Target, a bacterial DUF1684 domain-containing protein: MQVQEFTDKVSFQMQTSTGDVREYQKYGKFKFVVEGIEAELTIYENEHGFFLPFIDSLAGKETYPAGRYLEPEPSAGDYFFIDFNLAYNPYCAYNEKWSCPLTPAENRLKVPIRAGEKLFHE

Starting design, a 64-residue minibinder: QQRSYRFRSIEDIKQYFRDNGIPLSESNEPLPHQEPPPGGLSPEDQLIVRLNRAHRAPRRRLAR

In silico complex, binder last:
């Protein structure tokens, strides 16, 4: 995926499931097409690397209601390796006592992301 | 080449490790961006962490 890096990387206070806030920077965004529909996601960055929280349109039906995570990996130039097959549920999907970042509103997609981990249901 | 997976119980996760030959004693290091519960990791937490690491197998051709 070719990522459009922001020229002014705004500080962003990432909310969490436990009420803590964690500081990230908005790094950049990328556009993609899924099932004939254009979508866009923002990539975040902190001291641990890149982070891509997202919610797709299947949330609560087939995918975890609070969304899923990816860690994009930089490649050559402005390209990142982003593979939705690697999308995983937050640990909070299995144990709510974890402190997990909440997906920012801008990363709530109106399209399905059918790849990756599906809803855990015990 | 779209892939998806789903677990319906802790027993499904245990069966996954058996089917792929992944011993439960491997690393319990959580992925970044998430913080563990204050009381530490339960056996179920450790299983979930190891599941996450197994699904993120390193890509050899990416020089990792």
């Amino acid at each position: 995926m070719q990522v459009q890096e922001f020229t002014d990387k705004v500080s962003f206070q990432m909310q969490t499931s436990t009420g803590d806030v964690r500081e990230y920077q908005k790094y950049g965004k990328f556009k993609f097409v899924v099932e004939g529909i254009e979508a866009e996601l923002t990539i975040y960055e902190n001291e641990h690397g890149f982070f891509l929280p997202f919610i797709d349109s299947l949330a609560g039906k087939e995918t975890y209601p609070a969304g899923r995570y990816l860690e994009p990996e930089p490649s050559a130039g402005d390209y990142f390796f982003i593979d939705f097959n690697l999308a995983y549920n937050p640990y909070c999907a299995y144990n709510e006592k974890w402190s997990c970042p909440l997906t920012p509103a801008e990363n709530r997609l109106k399209v399905p992301i059918r790849a990756g981990e599906k809803l855990f249901h015990e | 080449q779209q892939r998806s997976y789903r677990f319906r119980s802790i027993e499904d996760i245990k069966q996954y490790f058996r089917d792929n030959g992944i011993p439960l004693s491997e690393s319990n290091e959580p992925l970044p961006h998430q913080e563990p519960p204050p009381g530490g990791l339960s056996p179920e937490d450790q299983l979930i962490v190891r599941l996450n690491r197994a699904h993120r197998a390193p890509r050899r051709r990416l020089a990792r």

The site consisted largely of loops. The binder's N-terminal segment ran along target residues Arg114 to Phe120, its central loop reached target Arg22, Tyr24 and Tyr69, and its second helix lay against target Tyr91, Tyr94 and Trp98. All structures and binding outcomes described here were computed, not measured.

## Design 1

V49L, N52L and P58Y together ranked far higher than the start and became the current lead. In the second helix, Leu49 kept valine's contacts with target Tyr91 and Trp98. Leu52 stayed against Tyr91 but exchanged target Tyr88 for Tyr94, while position 58 had no steady contact before or after. Leucine probably suited this aromatic surface better than polar asparagine, although no edit was tested alone.

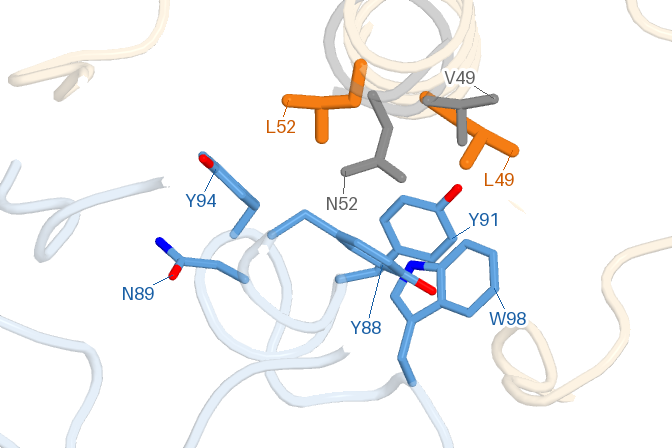
N52L and V49L near target Tyr91, Tyr94 and Trp98, with old side chains gray, new ones orange and target residues blue. Each close-up shows one of several predicted models, with close polar atoms joined by dashes; some don't hold up in repeat predictions, and the text doesn't count them.

## Design 2

With R8E and S9A, the design ranked lower than the current lead. Position 8 still only grazed the target, and Ala9 lost serine's contact with target Glu122. Placing a negative charge near that glutamate may also have hurt.

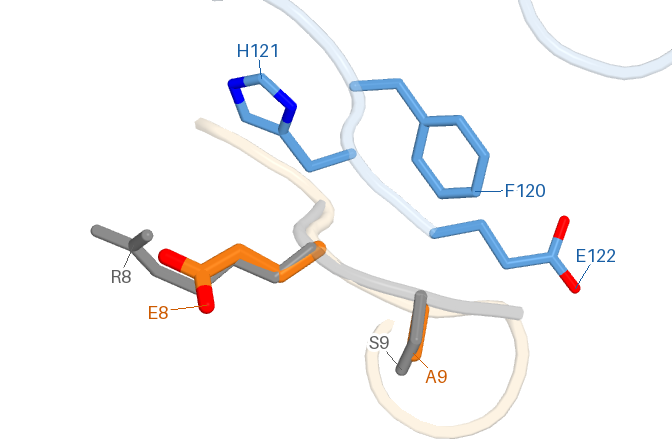
R8E and S9A beside target Phe120, His121 and Glu122.

## Design 3

R8I, Q34S and R60L ranked far lower, and no reliable binding geometry emerged. Binder Gln34 had nestled among target Tyr69, Tyr91, Trp98 and Cys100, hydrogen-bonding to the Tyr91 backbone, whereas both arginines had been marginal. Serine was plausibly too short to replace it.

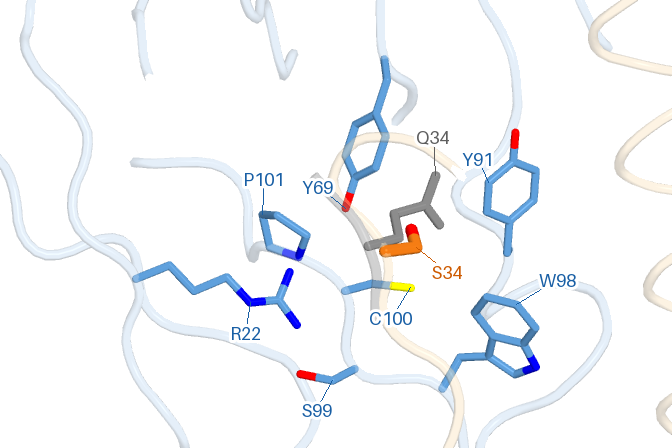
Q34S among target Tyr69, Tyr91, Trp98 and Cys100.

## Design 4

The combination F7W, E35P and P36I ranked lower. Binder Trp7 kept the contact with target Phe120 and added backbone bonding to His121. However, Pro35, lacking an amide hydrogen, lost the backbone pairing with target Ser99, and Ile36 scarcely reached target Trp98, where proline had rested. These loop changes may have been responsible.

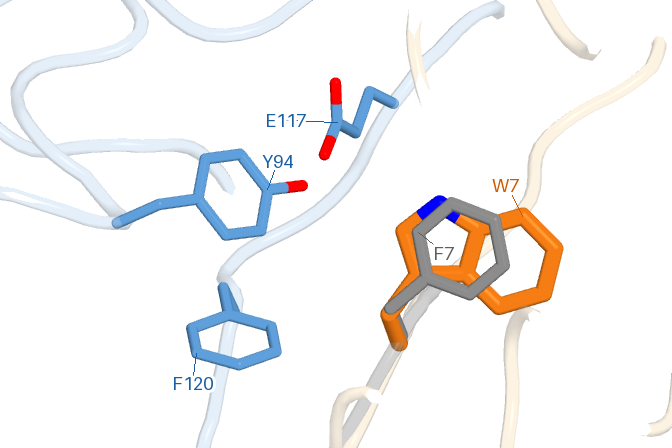
F7W with target Tyr94, Glu117 and Phe120.

## Design 5

R3Q with Y5M ranked far lower. Both positions retained their backbone hydrogen bonds, but Met5 lost tyrosine's packing against target Gly116 and Glu117 and its hydrogen bond to Glu117. Since Gln3 reproduced arginine's contacts, the missing ring was the likelier cause.

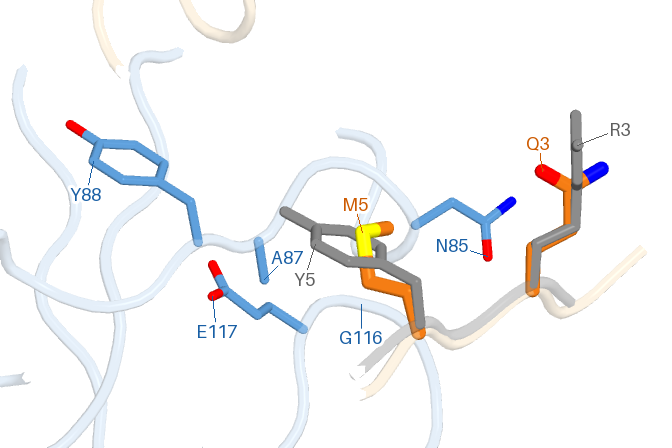
Y5M and R3Q near target Asn85, Gly116 and Glu117.

## Design 6

F17L and R53S ranked higher, and this design became the current lead. Position 17, in the first helix, had no steady target contact either way, and Ser53 gave up arginine's faint contact with target Tyr91. Any benefit was probably indirect: binder Arg8 gained backbone pairing with target Glu122, and binder Pro30 settled against Tyr91 and Trp98, though binder Tyr5 lost its hydrogen bond to Glu117.

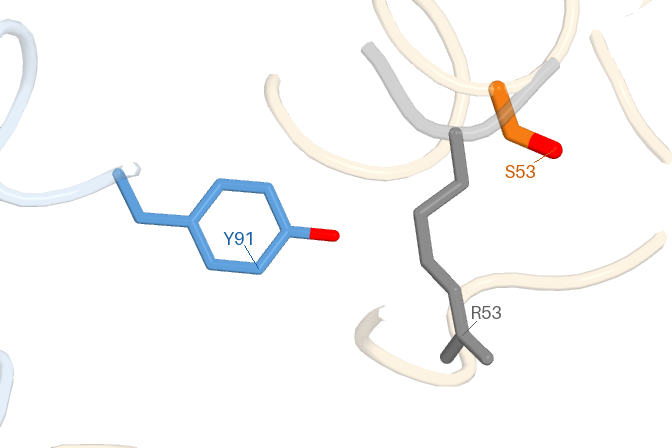
R53S beside target Tyr91.

## Design 7

D45M, R56I and R64K ranked far lower than the new lead. Met45 traded aspartate's hydrogen bond to target Asn95 for packing against Lys97 and Trp98. Ile56 still met target Tyr88, and Lys64 only brushed target Glu73. The lost polar bond, or the lost charge at position 56, could have mattered.

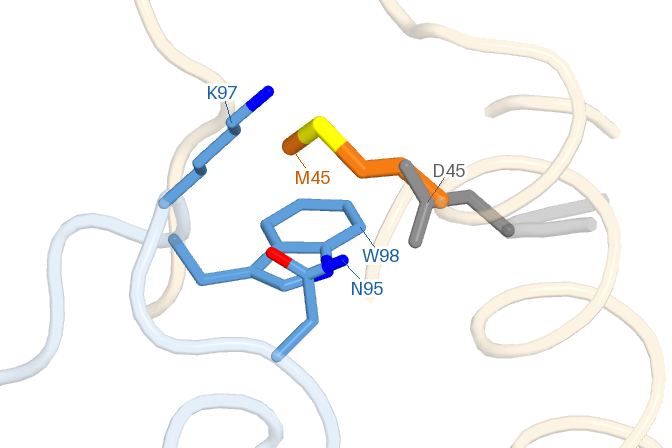
D45M with target Asn95, Lys97 and Trp98.

## Design 8

A far lower ranking followed R3E, I10F and L52V. Glu3 and Val52 kept their predecessors' partners, and Phe10 touched target Tyr94 as well as Phe120, so these contacts did not explain the fall. Glutamate may have been repelled by nearby target Asp83, or the shorter valine may have fitted less snugly.

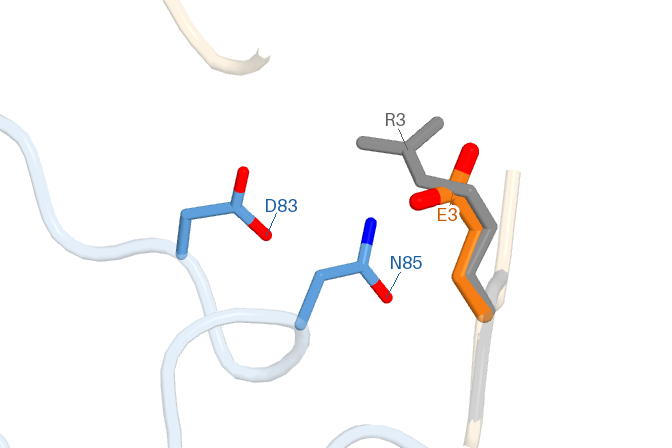
R3E near target Asp83 and Asn85.

## Design 9

The design carrying Q1R and R6P ranked far lower. Arg1 lost the backbone bond to target Asn85, and Pro6 lost arginine's contacts with target Lys118 and Leu119. The intervening binder residues also lost contacts with target Ala115 and Gly116, suggesting that proline's constrained backbone disturbed the whole segment.

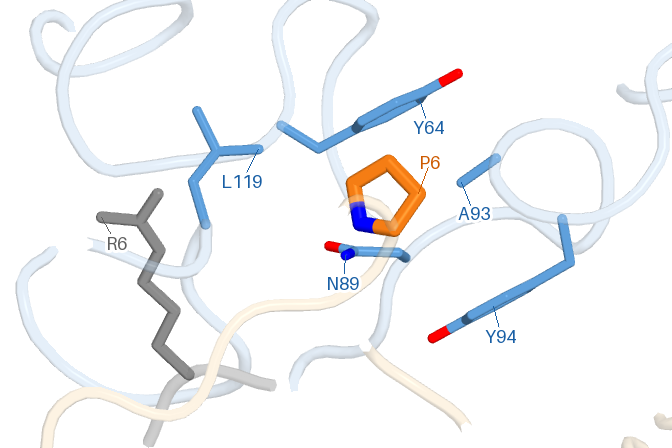
R6P with target Tyr94 and Leu119, the old binder laid onto the new pose.

## Design 10

S9Q and R64H also ranked far lower. Gln9 lost serine's light touch on the target, while His64 gained contact with target Phe81. Binder Phe7 and Ile10 both left target Phe120, and Arg8 lost its pairing with Glu122. Serine may have helped position the start of the first helix.

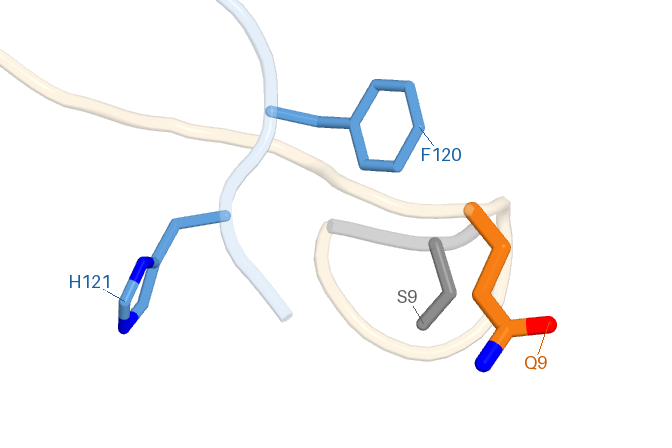
S9Q near target Phe120 and His121.

## Design 11

R8K with E35K ranked about level with the current lead, which was retained. Lys8 lost the backbone pairing with target Glu122. Lys35 replaced a salt bridge to target Arg22 with a like-charge encounter, yet kept its packing there and its backbone bond to Ser99. That salt bridge appeared dispensable, perhaps because glutamate had also sat near target Asp20.

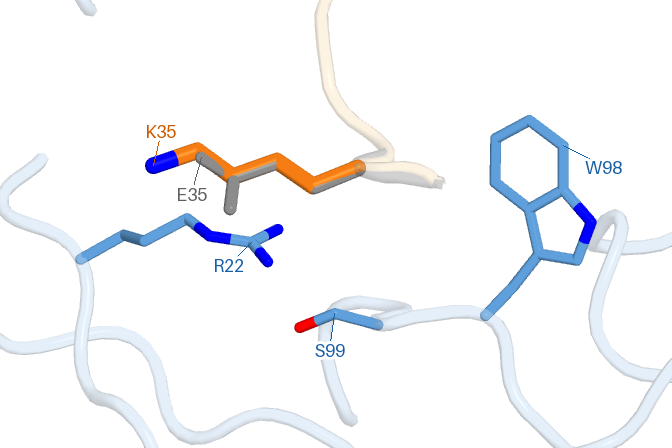
E35K with target Arg22, Trp98 and Ser99.

## Design 12

Q2E and R6S ranked lower. Glu2 lay against target Arg114 and Ala115 as glutamine had, without forming a salt bridge. Ser6 kept target Lys118 but lost both packing and hydrogen bonding with Leu119, suggesting that arginine's reach was useful.

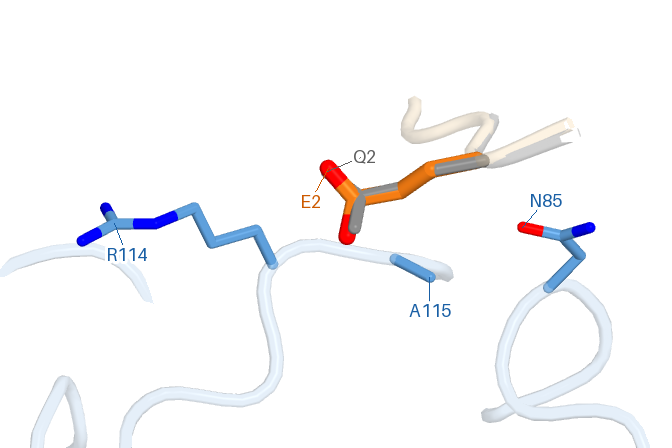
Q2E beside target Asn85, Arg114 and Ala115.

## Design 13

P37I and R64S left the ranking essentially unchanged and were not kept. Ile37 preserved proline's contacts with target Lys97 and Trp98 and added a backbone bond to Lys97, to no evident advantage. Position 64 remained clear of the target.

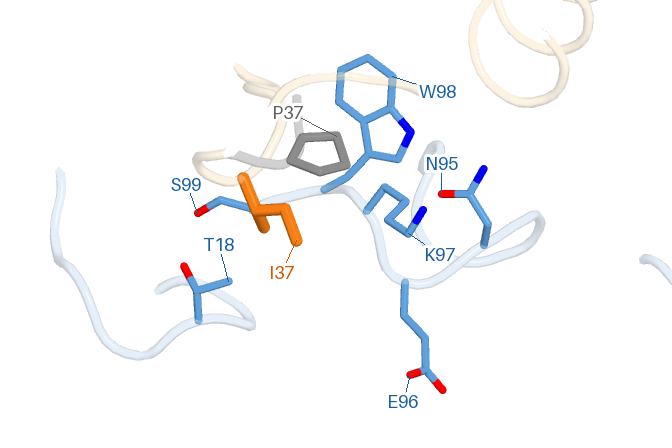
P37I near target Lys97 and Trp98.

## Design 14

Introducing R8T and P36V gave a lower ranking. Thr8 lost the pairing with target Glu122, but so had lysine without apparent cost, so the missing positive charge was a better suspect. Val36 still touched target Trp98, though it may have braced the loop less well than proline.

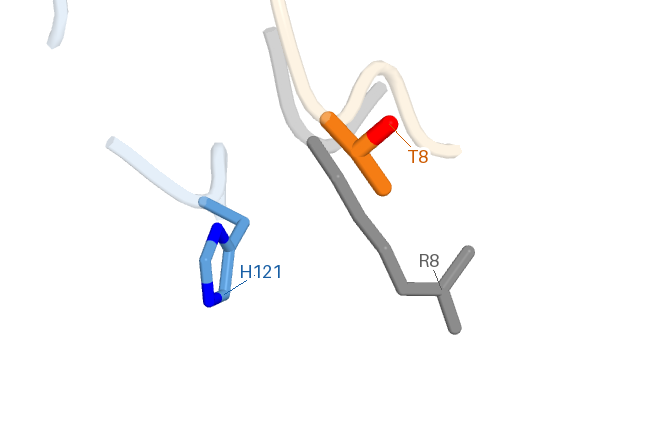
R8T beside target His121.

## Design 15

R3Y and R8K ranked about the same as the current lead, which stayed in place. Tyr3 preserved arginine's contacts with target Asn85 and Gly116, consistent with a role played mostly by the backbone. Lys8 again made only glancing contact while conserving the charge.

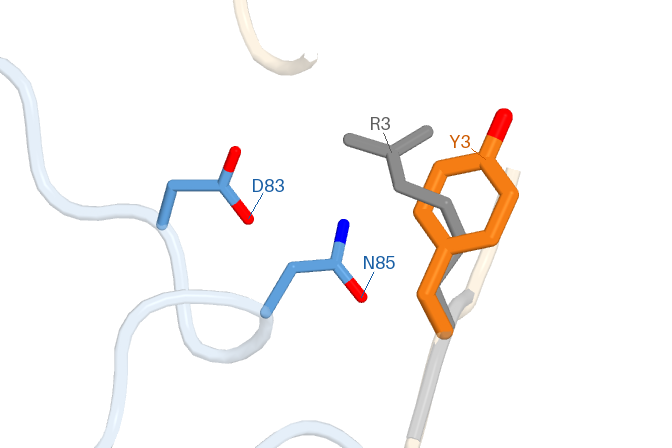
R3Y near target Asp83 and Asn85.

## Design 16

R3M and E35R made no real difference to the ranking and were not carried forward. Met3 held the same contacts as arginine. Arg35, like lysine before it, lost the salt bridge to target Arg22 but kept the backbone bond to Ser99.

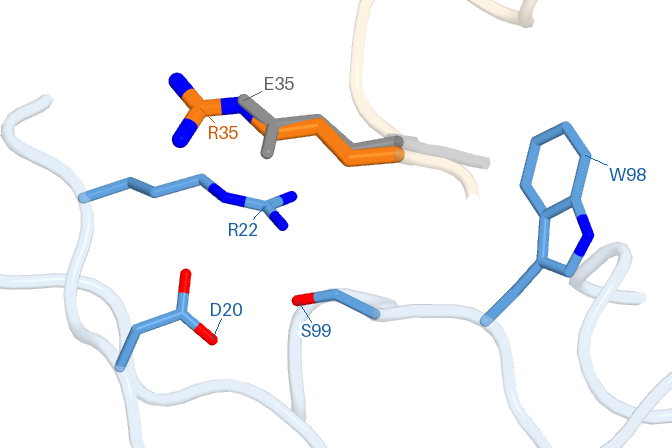
E35R with target Asp20, Arg22 and Ser99.

## Design 17

F7L with I48S ranked far lower. Leu7 still touched target Phe120, but binder Ile10 no longer did. In the second helix, Ser48 lost isoleucine's contact with target Tyr94. Both edits removed hydrophobic bulk beside aromatic residues, and either could have caused the drop.

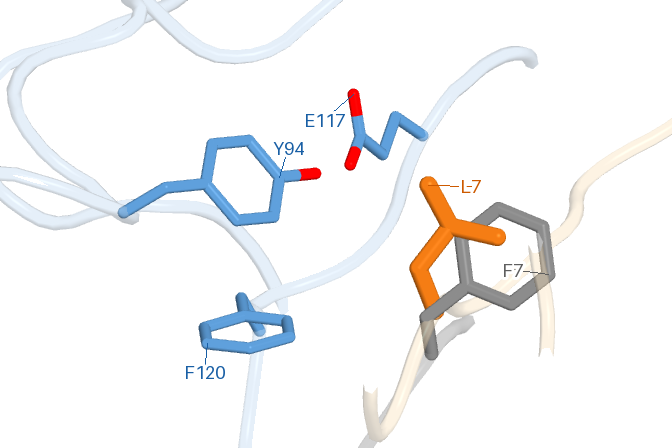
F7L with target Tyr94, Glu117 and Phe120.

## The final design

Design 6 was the best overall, carrying F17L, V49L, N52L, R53S and P58Y. It ranked far higher than the start, with a confidently predicted interface.

Final sequence: QQRSYRFRSIEDIKQYLRDNGIPLSESNEPLPHQEPPPGGLSPEDQLILRLLSAHRAYRRRLAR

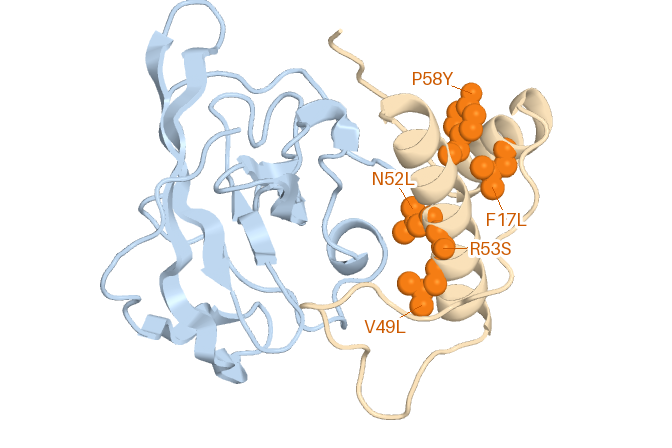
The final complex, with the target pale blue, the binder pale orange and side chains that differ from the start as orange spheres.

Because edits came in groups, preferences at individual positions remained inferences. In the second helix, the predictions favored substantial aliphatic side chains, binder Ile48, Leu49 and Leu52, against target Tyr91, Tyr94 and Trp98, with Asp45 bonding to target Asn95. In the central loop, they favored Gln34 reaching target Tyr91, a residue at position 35 able to pair with the Ser99 backbone, and Pro36 against Trp98.

At the N-terminus, they favored an extended backbone bonded to target Gly116 and Lys118, with binder Tyr5 against Glu117, Arg6 reaching Leu119, and Phe7 and Ile10 against Phe120. A positive residue at position 8 and serine at 9 were also preferred.

Binder position 3 accepted tyrosine or methionine, 35 either charge, and 37 isoleucine. The predictions argued against proline at 6 or 35, acidic residues at 3 or 8, and smaller side chains at 5, 34 or 48.